Side-chain replacements in an antibody Fv against ribosomal protein bL28

The binder covers a surface of large ribosomal subunit protein bL28 where helices, strands and loops meet, mixing acidic and basic side chains with a few aromatic and aliphatic ones. All structures and outcomes here are computed predictions, and none has been measured.

Target sequence: MSRVCEITGKSPMTGNNVSHSQRHTKRRFLPNLQEKSMFSETLNRMVSLRLSTNAMRTIDKFGGFDAFMLNVKNRNTETFSTAAKRLRKLVIKKSSEEN

Starting Fv: VH: EVQLVQSGAEVKKPGSSVKVSCKASGGTLSARAVSWVRQAPGQGLEWMGGIFLTIGLANYAQKFQGRVTITADESTSTAYMELSSLRSEDTAVYYCARHAKGSQTYLDSWGQGTLVTVSS VL: NFMLTQPHSVSESPGKTVTISCTRSSGSIGYGYVYWYQQRPGSAPTTVIYRNDKRPSGVPDRFSGSIDSSSNSASLTISGLKTEDEADYYCQSARRSRLYLVFGGGTKLTVL

Computed backbone of the complex, before any changes:
């Protein structure tokens, strides 16, 4: 089971160095995936997703997890994991329920 | 510690518009929401609207829809609120307030307020 | 859409305890966080309680917040009242929708 960013869909194998990579280096150019716990005010609980640095920055740009899920364009959700899509549906549902 | 500095007091005639600025110092508005809240003399706090600065997405209270425009310039950490078709009832102190990181609900810092007086 | 209703005024003597209520008109009070702000005359509001019951740094522990699901209300409790606590107090919550805040009408606290 490969590890991928649950928002961008990027895998650890992307972004290899070009011809200037030193053969002496055995390391791969891996996106730095981290499990991030974020508080959802809409769901009133912590949610956790495996995220790249780029995905974390994108969520921050929107103003947090809930704002991101509510305001990201549908066409930009095609790379979401099954879990991320479920969380988005739940956030949208809860935000439209009568309080 | 962030400080929100608002533009100075204004006196306006009915029918005109006013634009109040709110600039962060000692911190940033990047990746934050900013709300605008007004308070007429002797009255309570009234939410007017807010904006997510980085994506430029604004939402407004129904009462102000069509008269208020909230914008931002992320590069200068400045938010703006413009209220058009001013009436005497719009005489109030106008506050900006920054939302806490990752929050749509928590106002963690307030500007000093801007008095707007609308009189003939 | 909902409103937050507060008493217009409350008063109590120094050293005593006062409770300011904030009642939500529709939907559960527990559906969102409640915040409390203190405003002295001529000044901007400052936060005294966030996320129902938490105090920002620098707020004395004699300020506390609570939620009561049975009365559909939040409360700000100030114990050991001091004359410096004389101010207006506002509760605030939010709709679950995108970026929409709701303030209570405010309560004038007199310490006498």
């Amino acid at each position: 089971m490969s590890r991928v960013c649950e928002i961008t869909g990027k895998s650890p194998m992307t972004g290899n160095n070009v011809s200037h990579s030193q053969r002496h280096t055995k390391r791969r150019f891996l996106p730095n995936l981290q499990e991030k716990s974020m508080f959802s005010e809409t769901l009133n609980r912590m949610v956790s997703l495996r995220l790249s640095t780029n995905a974390m920055r994108t969520i921050d740009k929107f103003g947090g997890f809930d704002a991101f899920m509510l305001n990201v364009k549908n066409r930009n959700t095609e790379t979401f994991s099954t879990a991320a899509k479920r969380l988005r549906k739940l956030v949208i549902k809860k935000s439209s329920e009568e309080n | 510690e962030v400080q929100l500095v608002q533009s100075g007091a204004e006196v306006k005639k009915p029918g005109s518009s006013v634009k109040v600025s709110c600039k962060a110092s000692g911190g940033t508005l990047s990746a934050r929401a900013v709300s605008w809240v007004r308070q007429a003399p002797g009255q309570g706090l009234e939410w007017m609207g807010g904006i997510f600065l980085t994506i430029g997405l604004a939402n407004y209270a129904q009462k102000f829809q069509g008269r208020v425009t909230i914008t931002a310039d992320e590069s200068t950490s400045t938010a703006y609120m413009e209220l058009s078709s001013l009436r005497s009832e719009d005489t109030a102190v106008y506050y900006c307030a920054r939302h806490a990181k990752g929050s749509q609900t928590y106002l963690d810092s307030w500007g000093q307020g801007t008095l707007v007086t609308v009189s003939s | 859409n909902f409103m937050l209703t507060q008493p217009h005024s409350v008063s109590e003597s120094p050293g005593k305890t006062v409770t300011i209520s904030c009642t939500r008109s529709s939907g559960s009070i527990g559906y969102g966080y409640v915040y409390w702000y203190q405003q002295r005359p001529g000044s901007a509001p400052t936060t005294v309680i966030y996320r129902n019951d938490k105090r920002p740094s620098g707020v004395p522990d004699r300020f506390s917040g609570s939620i009561d699901s049975s009365s559909n209300s939040a409360s700000l409790t100030i114990s050991g009242l001091k004359t410096e606590d004389e101010a207006d107090y506002y509760c605030q919550s939010a709709r679950r929708s995108r970026l929409y805040l709701v303030f209570g009408g405010g309560t004038k606290l007199t310490v006498l």

Binder residues carry H: for the heavy chain or L: for the light chain, and target residues have no prefix. Numbering is sequential along each chain and follows no antibody scheme. Each trial starts from the best design so far, called the incumbent.

Trial 1. H:Gly102Thr adds a branched side chain in CDR-H3, where the glycine only grazes Glu41, Gly63 and Gly64. For this binder, the replacement is predicted to hinder binding severely, and the starting design remains the incumbent. The variant cannot be placed reliably on the target, so there are no new contacts to read. Glycine may be needed because space is tight, or because the loop takes a backbone shape that other residues resist.

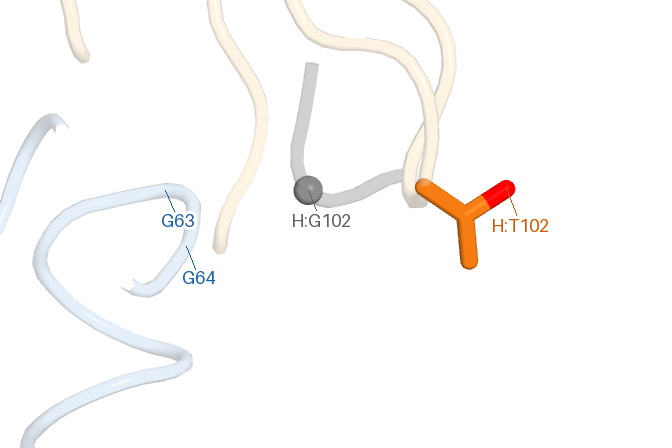
H:Gly102Thr laid onto the earlier design's pose, with the old side chain in gray, the new one in orange, and target residues Gly63 and Gly64 in blue. These views use one predicted model apiece and draw its polar contacts as dashes; the text goes by what most predictions agree on, which may be fewer bonds.

Trial 2. H:Gly102Leu puts a larger, nonpolar side chain at the same spot beside Glu41, Gly63 and Gly64. Predicted affinity is badly compromised, and the incumbent stays. Again no dependable pose emerges. Since a polar and a nonpolar residue fare alike, the likely trouble is having a side chain here at all.

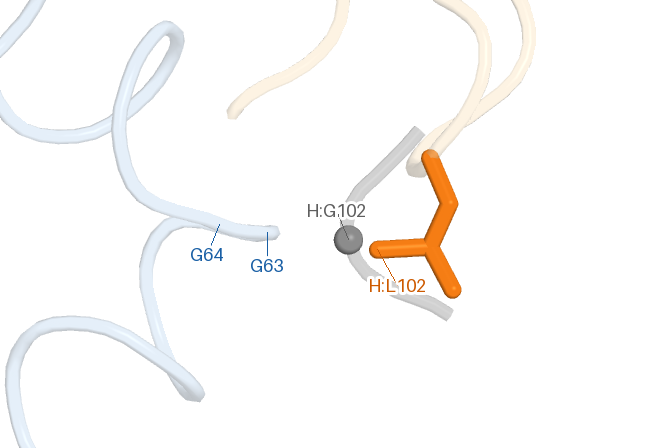
H:Gly102Leu beside target residues Gly63 and Gly64.

Trial 3. L:Arg95Leu removes a positive charge in CDR-L3, from a residue with no lasting target contact. We'd expect this variant to bind more strongly than the incumbent, and it takes over. The leucine rests against Glu98. Elsewhere, L:Arg51 gains a salt bridge to Glu41, L:Tyr33 a hydrogen bond to the Glu41 backbone, and L:Arg96 one to the Thr42 backbone. L:Arg96 also no longer sits close to the like charge of Lys94. The benefit may therefore come as much from the light chain settling differently as from leucine's own contact.

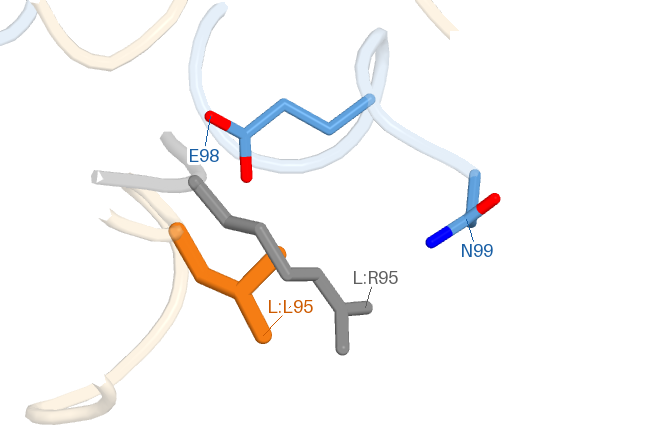
L:Arg95Leu with target residues Glu98 and Asn99.

Trial 4. H:Gln104Thr shortens a CDR-H3 residue that makes a backbone hydrogen bond to Glu41 and lies against Ala67. Following this replacement, the binder is predicted to bind far more weakly, so glutamine stays. Threonine hardly reaches either partner, and L:Tyr33 loses its bond to the Glu41 backbone and its packing against Asn44. A backbone bond can depend on the side chain, and glutamine probably helps hold this stretch of loop in position.

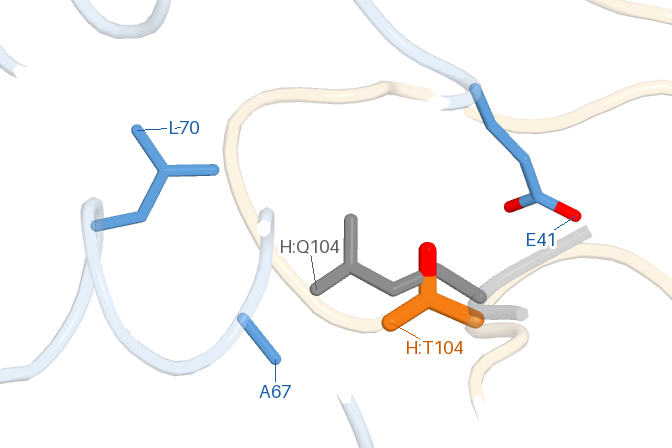
H:Gln104Thr with target residues Glu41, Ala67 and Leu70.

Trial 5. L:Arg51Gly and L:Arg96Tyr come together. In CDR-L2, L:Arg51 touches Phe39 and forms a salt bridge with Glu41. In CDR-L3, L:Arg96 lies against Thr42 and Ser95, with hydrogen bonds involving backbone at Thr42 and Glu98. The predicted change in binding is a large decrease, and both arginines stay. The variant has no trustworthy pose. Removing two positive charges near glutamates is a plausible cause, but the cost cannot be divided between the replacements.

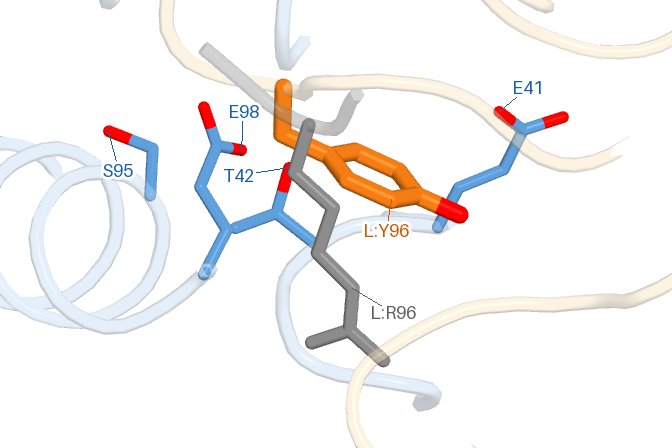
L:Arg96Tyr with target residues Glu41, Thr42, Ser95 and Glu98.

Trial 6. H:Ile55Val trims a CDR-H2 residue that touches Phe62, while H:Thr105Ile replaces a CDR-H3 residue that both touches and hydrogen-bonds to Glu41. As a result, much predicted affinity is lost, and neither is kept. Valine still meets Phe62 and adds Lys61. Isoleucine lies against Glu41 without the hydrogen bond, and the bonds from L:Tyr33 and L:Arg51 to Glu41 also disappear. Depriving a carboxylate of polar partners is usually costly and may explain the loss, though a share for valine cannot be excluded.

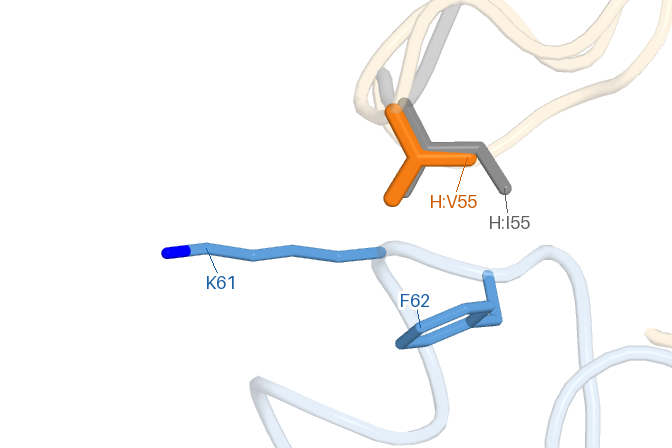
H:Ile55Val with target residues Lys61 and Phe62.

Trial 7. H:Ile55Met and H:Thr105Arg put longer side chains at those same contacts with Phe62 and Glu41. For this binder, the pair is predicted to hinder binding, and the incumbent holds. Methionine touches Lys61 and Phe62, and arginine forms a salt bridge with Glu41. However, L:Arg51 loses its own bridge to Glu41, and L:Tyr33 its bond to that residue's backbone. The new ion pair may simply displace existing interactions, although methionine's effect is not separated out.

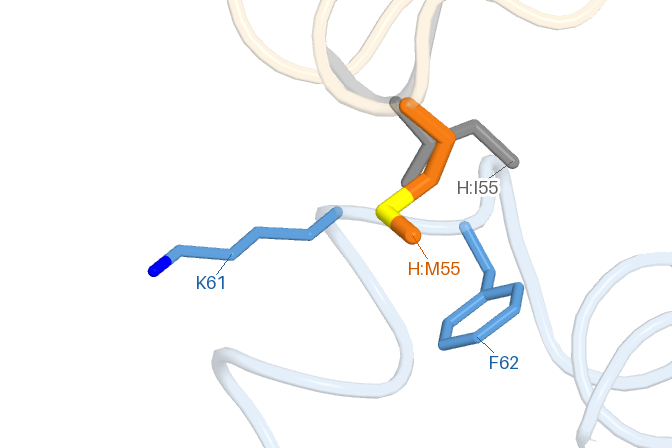
H:Ile55Met with target residues Lys61 and Phe62.

Trial 8. H:Phe52Tyr adds a hydroxyl to a CDR-H2 ring lying on Gly63 and Ala67. L:Tyr33Phe removes one from a CDR-L1 ring that touches Glu41 and Asn44 and hydrogen-bonds to both. Predicted affinity is improved, and both replacements enter the incumbent. H:Tyr52 keeps the same partners. L:Phe33 gives up the hydrogen bonds but sits against Phe39, Glu41 and Asn44, while L:Arg96 trades its bond to Thr42 for a backbone hydrogen bond with Ser95. Aromatic contact with Phe39 may outweigh the lost bonds, but neither replacement can be credited alone.

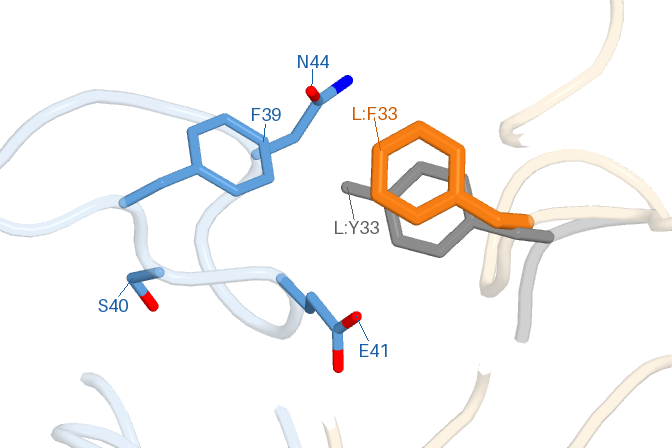
L:Tyr33Phe with target residues Phe39, Ser40, Glu41 and Asn44.

Trial 9. H:Thr105Arg is now paired with L:Tyr31His. The threonine hydrogen-bonds to Glu41, and the CDR-L1 tyrosine lies against Glu97 and Glu98. We'd expect binding to be weaker than the incumbent's, so the pair is dropped. Arginine again bridges to Glu41, while histidine retains only Glu98. The smaller ring may cover that acidic loop less well, or arginine may fit less neatly than threonine.

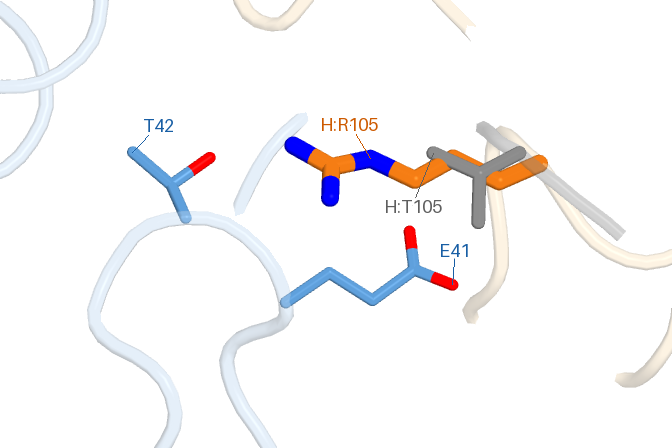
H:Thr105Arg with target residues Glu41 and Thr42.

Trial 10. H:Ser103Tyr enlarges a CDR-H3 residue that hydrogen-bonds to Glu41, and L:Leu95Ala shortens the leucine resting on Glu98. Following these replacements, the binder is expected to bind much more weakly, and the incumbent stands. No reliable bound arrangement is found. A bulky ring probably cannot put its hydroxyl where serine does, though the loss of leucine could also contribute.

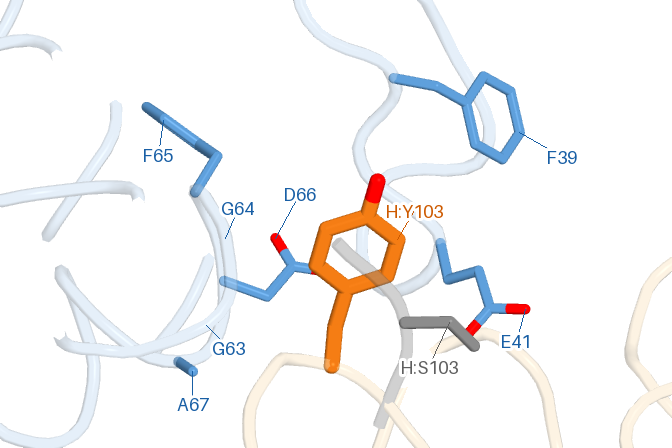
H:Ser103Tyr with target residues Phe39, Glu41 and Gly63 through Ala67.

Trial 11. H:Gly102Leu is tried on the present incumbent, whose glycine lightly brushes Gly63 and Gly64. The computed change in binding is a steep decrease, and glycine is retained. The variant again lacks a credible pose. The replacements adopted elsewhere seem to have done nothing to relax the local constraint.

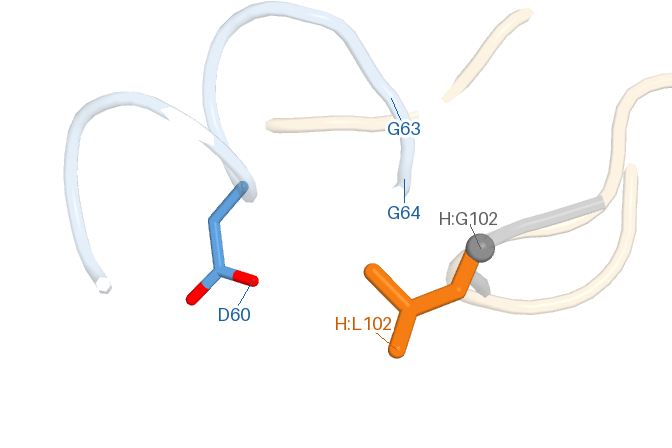
H:Gly102Leu with target residues Asp60, Gly63 and Gly64.

Trial 12. H:Thr54Gly removes a CDR-H2 side chain that leans on Lys61. As a result, predicted affinity is gained, and this variant becomes the incumbent. The packing gives way to a backbone hydrogen bond with Lys61. Glycine's small size and flexibility probably let the main chain approach or turn enough to make that bond.

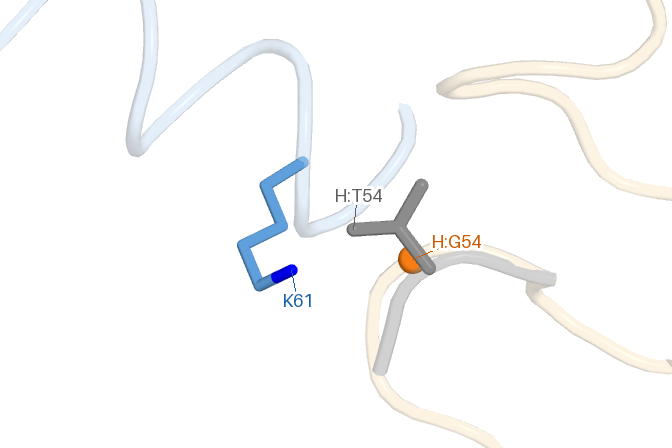
H:Thr54Gly beside target residue Lys61.

Trial 13. H:Ala31Arg replaces a CDR-H1 alanine touching Asp60, and H:Thr105Arg replaces the threonine bonded to Glu41. For this binder, the combination is predicted to be roughly binding-neutral, and the incumbent is unchanged. H:Arg31 touches Asp60 and Lys61 without forming a salt bridge. H:Arg105 bridges to Glu41 and L:Arg24 to Glu98, while H:Tyr52 loses contact with Gly63. Gains and losses may cancel, and salt bridges often do little more than repay the cost of stripping water from their charges.

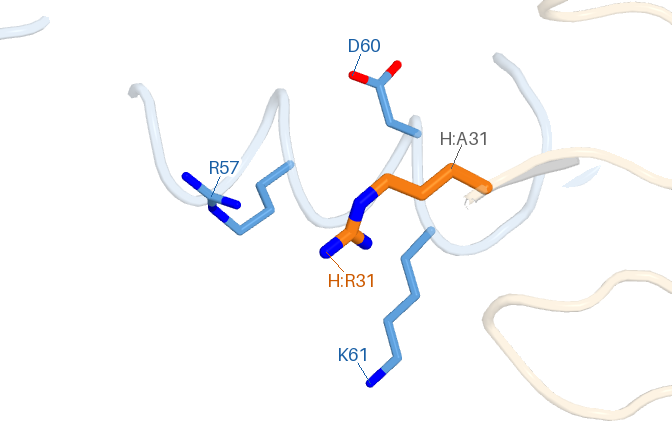
H:Ala31Arg with target residues Arg57, Asp60 and Lys61.

Trial 14. H:Gly54Lys puts a long, positive side chain where glycine makes its backbone hydrogen bond to Lys61. Modelled affinity is compromised, so glycine stays. The new lysine lies against Lys61 but lacks the bond, as threonine did. This supports the inference that a side chain here obstructs the backbone interaction, and like charges may add a penalty.

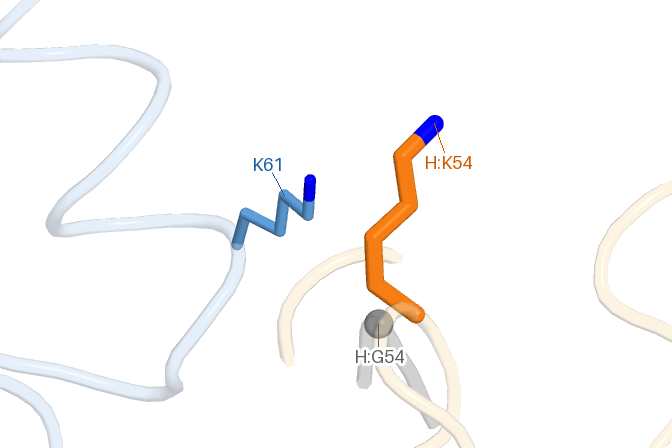
H:Gly54Lys beside target residue Lys61.

Trial 15. H:Ser103Lys and H:Gln104Phe change adjacent CDR-H3 residues that both hydrogen-bond to Glu41, with the glutamine also touching Ala67. We'd expect binding to be far weaker than the incumbent's, and neither is carried forward. The complex is too uncertain to assign contacts. Lysine could in principle pair with glutamate, but two bulkier residues probably disturb a closely fitted loop.

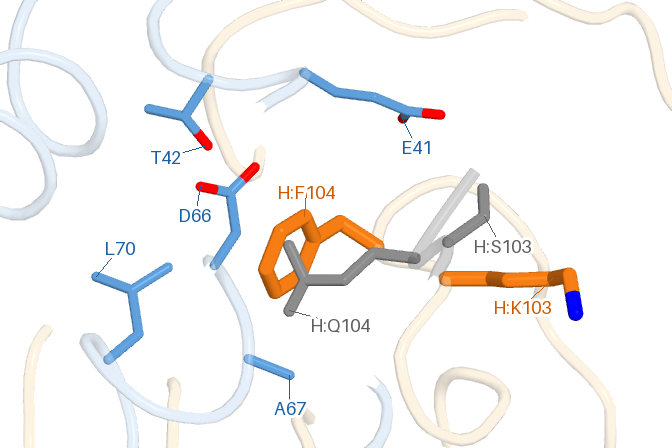
H:Gln104Phe and H:Ser103Lys with target residues Glu41, Thr42, Asp66, Ala67 and Leu70.

Trial 16. H:Gln104Phe comes with L:Phe33Tyr. The glutamine engages Glu41 and Ala67, and the light-chain ring touches Phe39, Glu41 and Asn44. Following these replacements, the binder is predicted to bind far more weakly, and the incumbent remains. H:Phe104 lies along Asp66, Ala67 and Leu70 but loses the bond to Glu41. L:Tyr33 regains its hydrogen bond to Asn44, L:Arg24 bridges to Glu98, and L:Ser97 bonds to Asn99. These added contacts do not explain the result. The lost Glu41 bond is the likelier cause, given trial 4, though the tyrosine may share the blame.

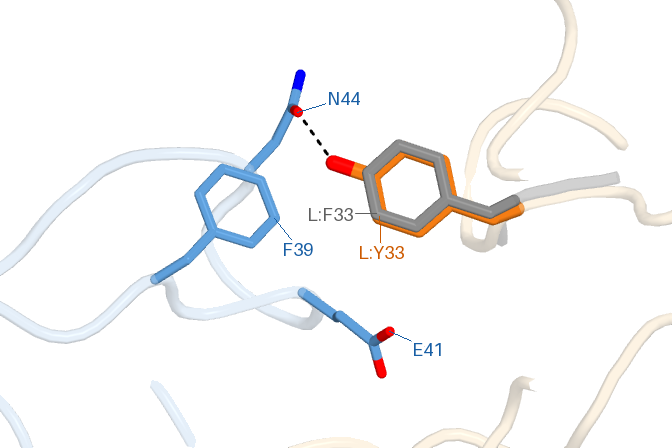
L:Phe33Tyr with target residues Phe39, Glu41 and Asn44.

The best design overall is the incumbent from trial 12. It carries H:Phe52Tyr, H:Thr54Gly, L:Tyr33Phe and L:Arg95Leu, has a confidently modelled interface, and is predicted to bind far better than the start.

Final Fv: VH: EVQLVQSGAEVKKPGSSVKVSCKASGGTLSARAVSWVRQAPGQGLEWMGGIYLGIGLANYAQKFQGRVTITADESTSTAYMELSSLRSEDTAVYYCARHAKGSQTYLDSWGQGTLVTVSS VL: NFMLTQPHSVSESPGKTVTISCTRSSGSIGYGFVYWYQQRPGSAPTTVIYRNDKRPSGVPDRFSGSIDSSSNSASLTISGLKTEDEADYYCQSALRSRLYLVFGGGTKLTVL

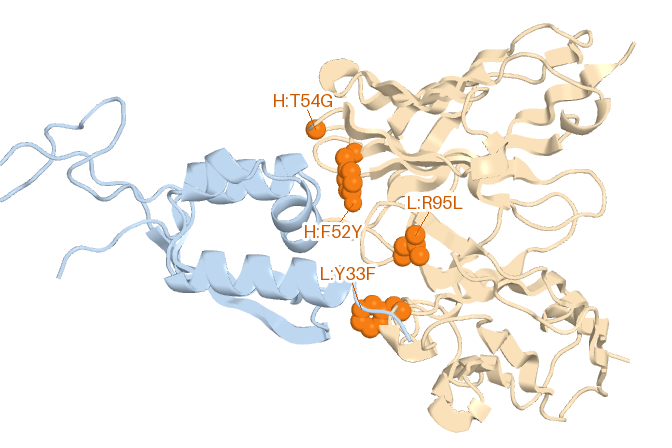
The whole final complex, with the target in pale blue, the binder in pale orange, and side chains that differ from the start as orange spheres.

The predictions favor a binder that meets Glu41 with a compact, polar CDR-H3. H:Ser103 and H:Thr105 supply small hydroxyl side chains, H:Gln104 adds a backbone hydrogen bond while touching Ala67, and H:Gly102 appears to permit the fit. In CDR-H2, they favor H:Gly54 for its backbone bond to Lys61, alongside nonpolar H:Ile55 against Lys61 and Phe62 and aromatic H:Tyr52 over Gly63 and Ala67.

On the light chain, the favored design has rings at L:Phe33, against Phe39, Glu41 and Asn44, and at L:Tyr31, against Glu97 and Glu98. It keeps L:Arg51 by Phe39 and L:Arg96 by Thr42, Lys94 and Ser95. Uncharged L:Leu95 is preferred to arginine, although its contact with Glu98 does not persist in the final model. Several of these residues were varied only in pairs, so their individual roles are less certain.

The predictions argue against side chains at H:Gly54 or H:Gly102, bulky replacements at H:Ser103, changes that pull H:Gln104 away from Glu41, and removing L:Arg51 and L:Arg96 together. They also give no reason to exchange the hydrogen bond of H:Thr105 for an arginine salt bridge.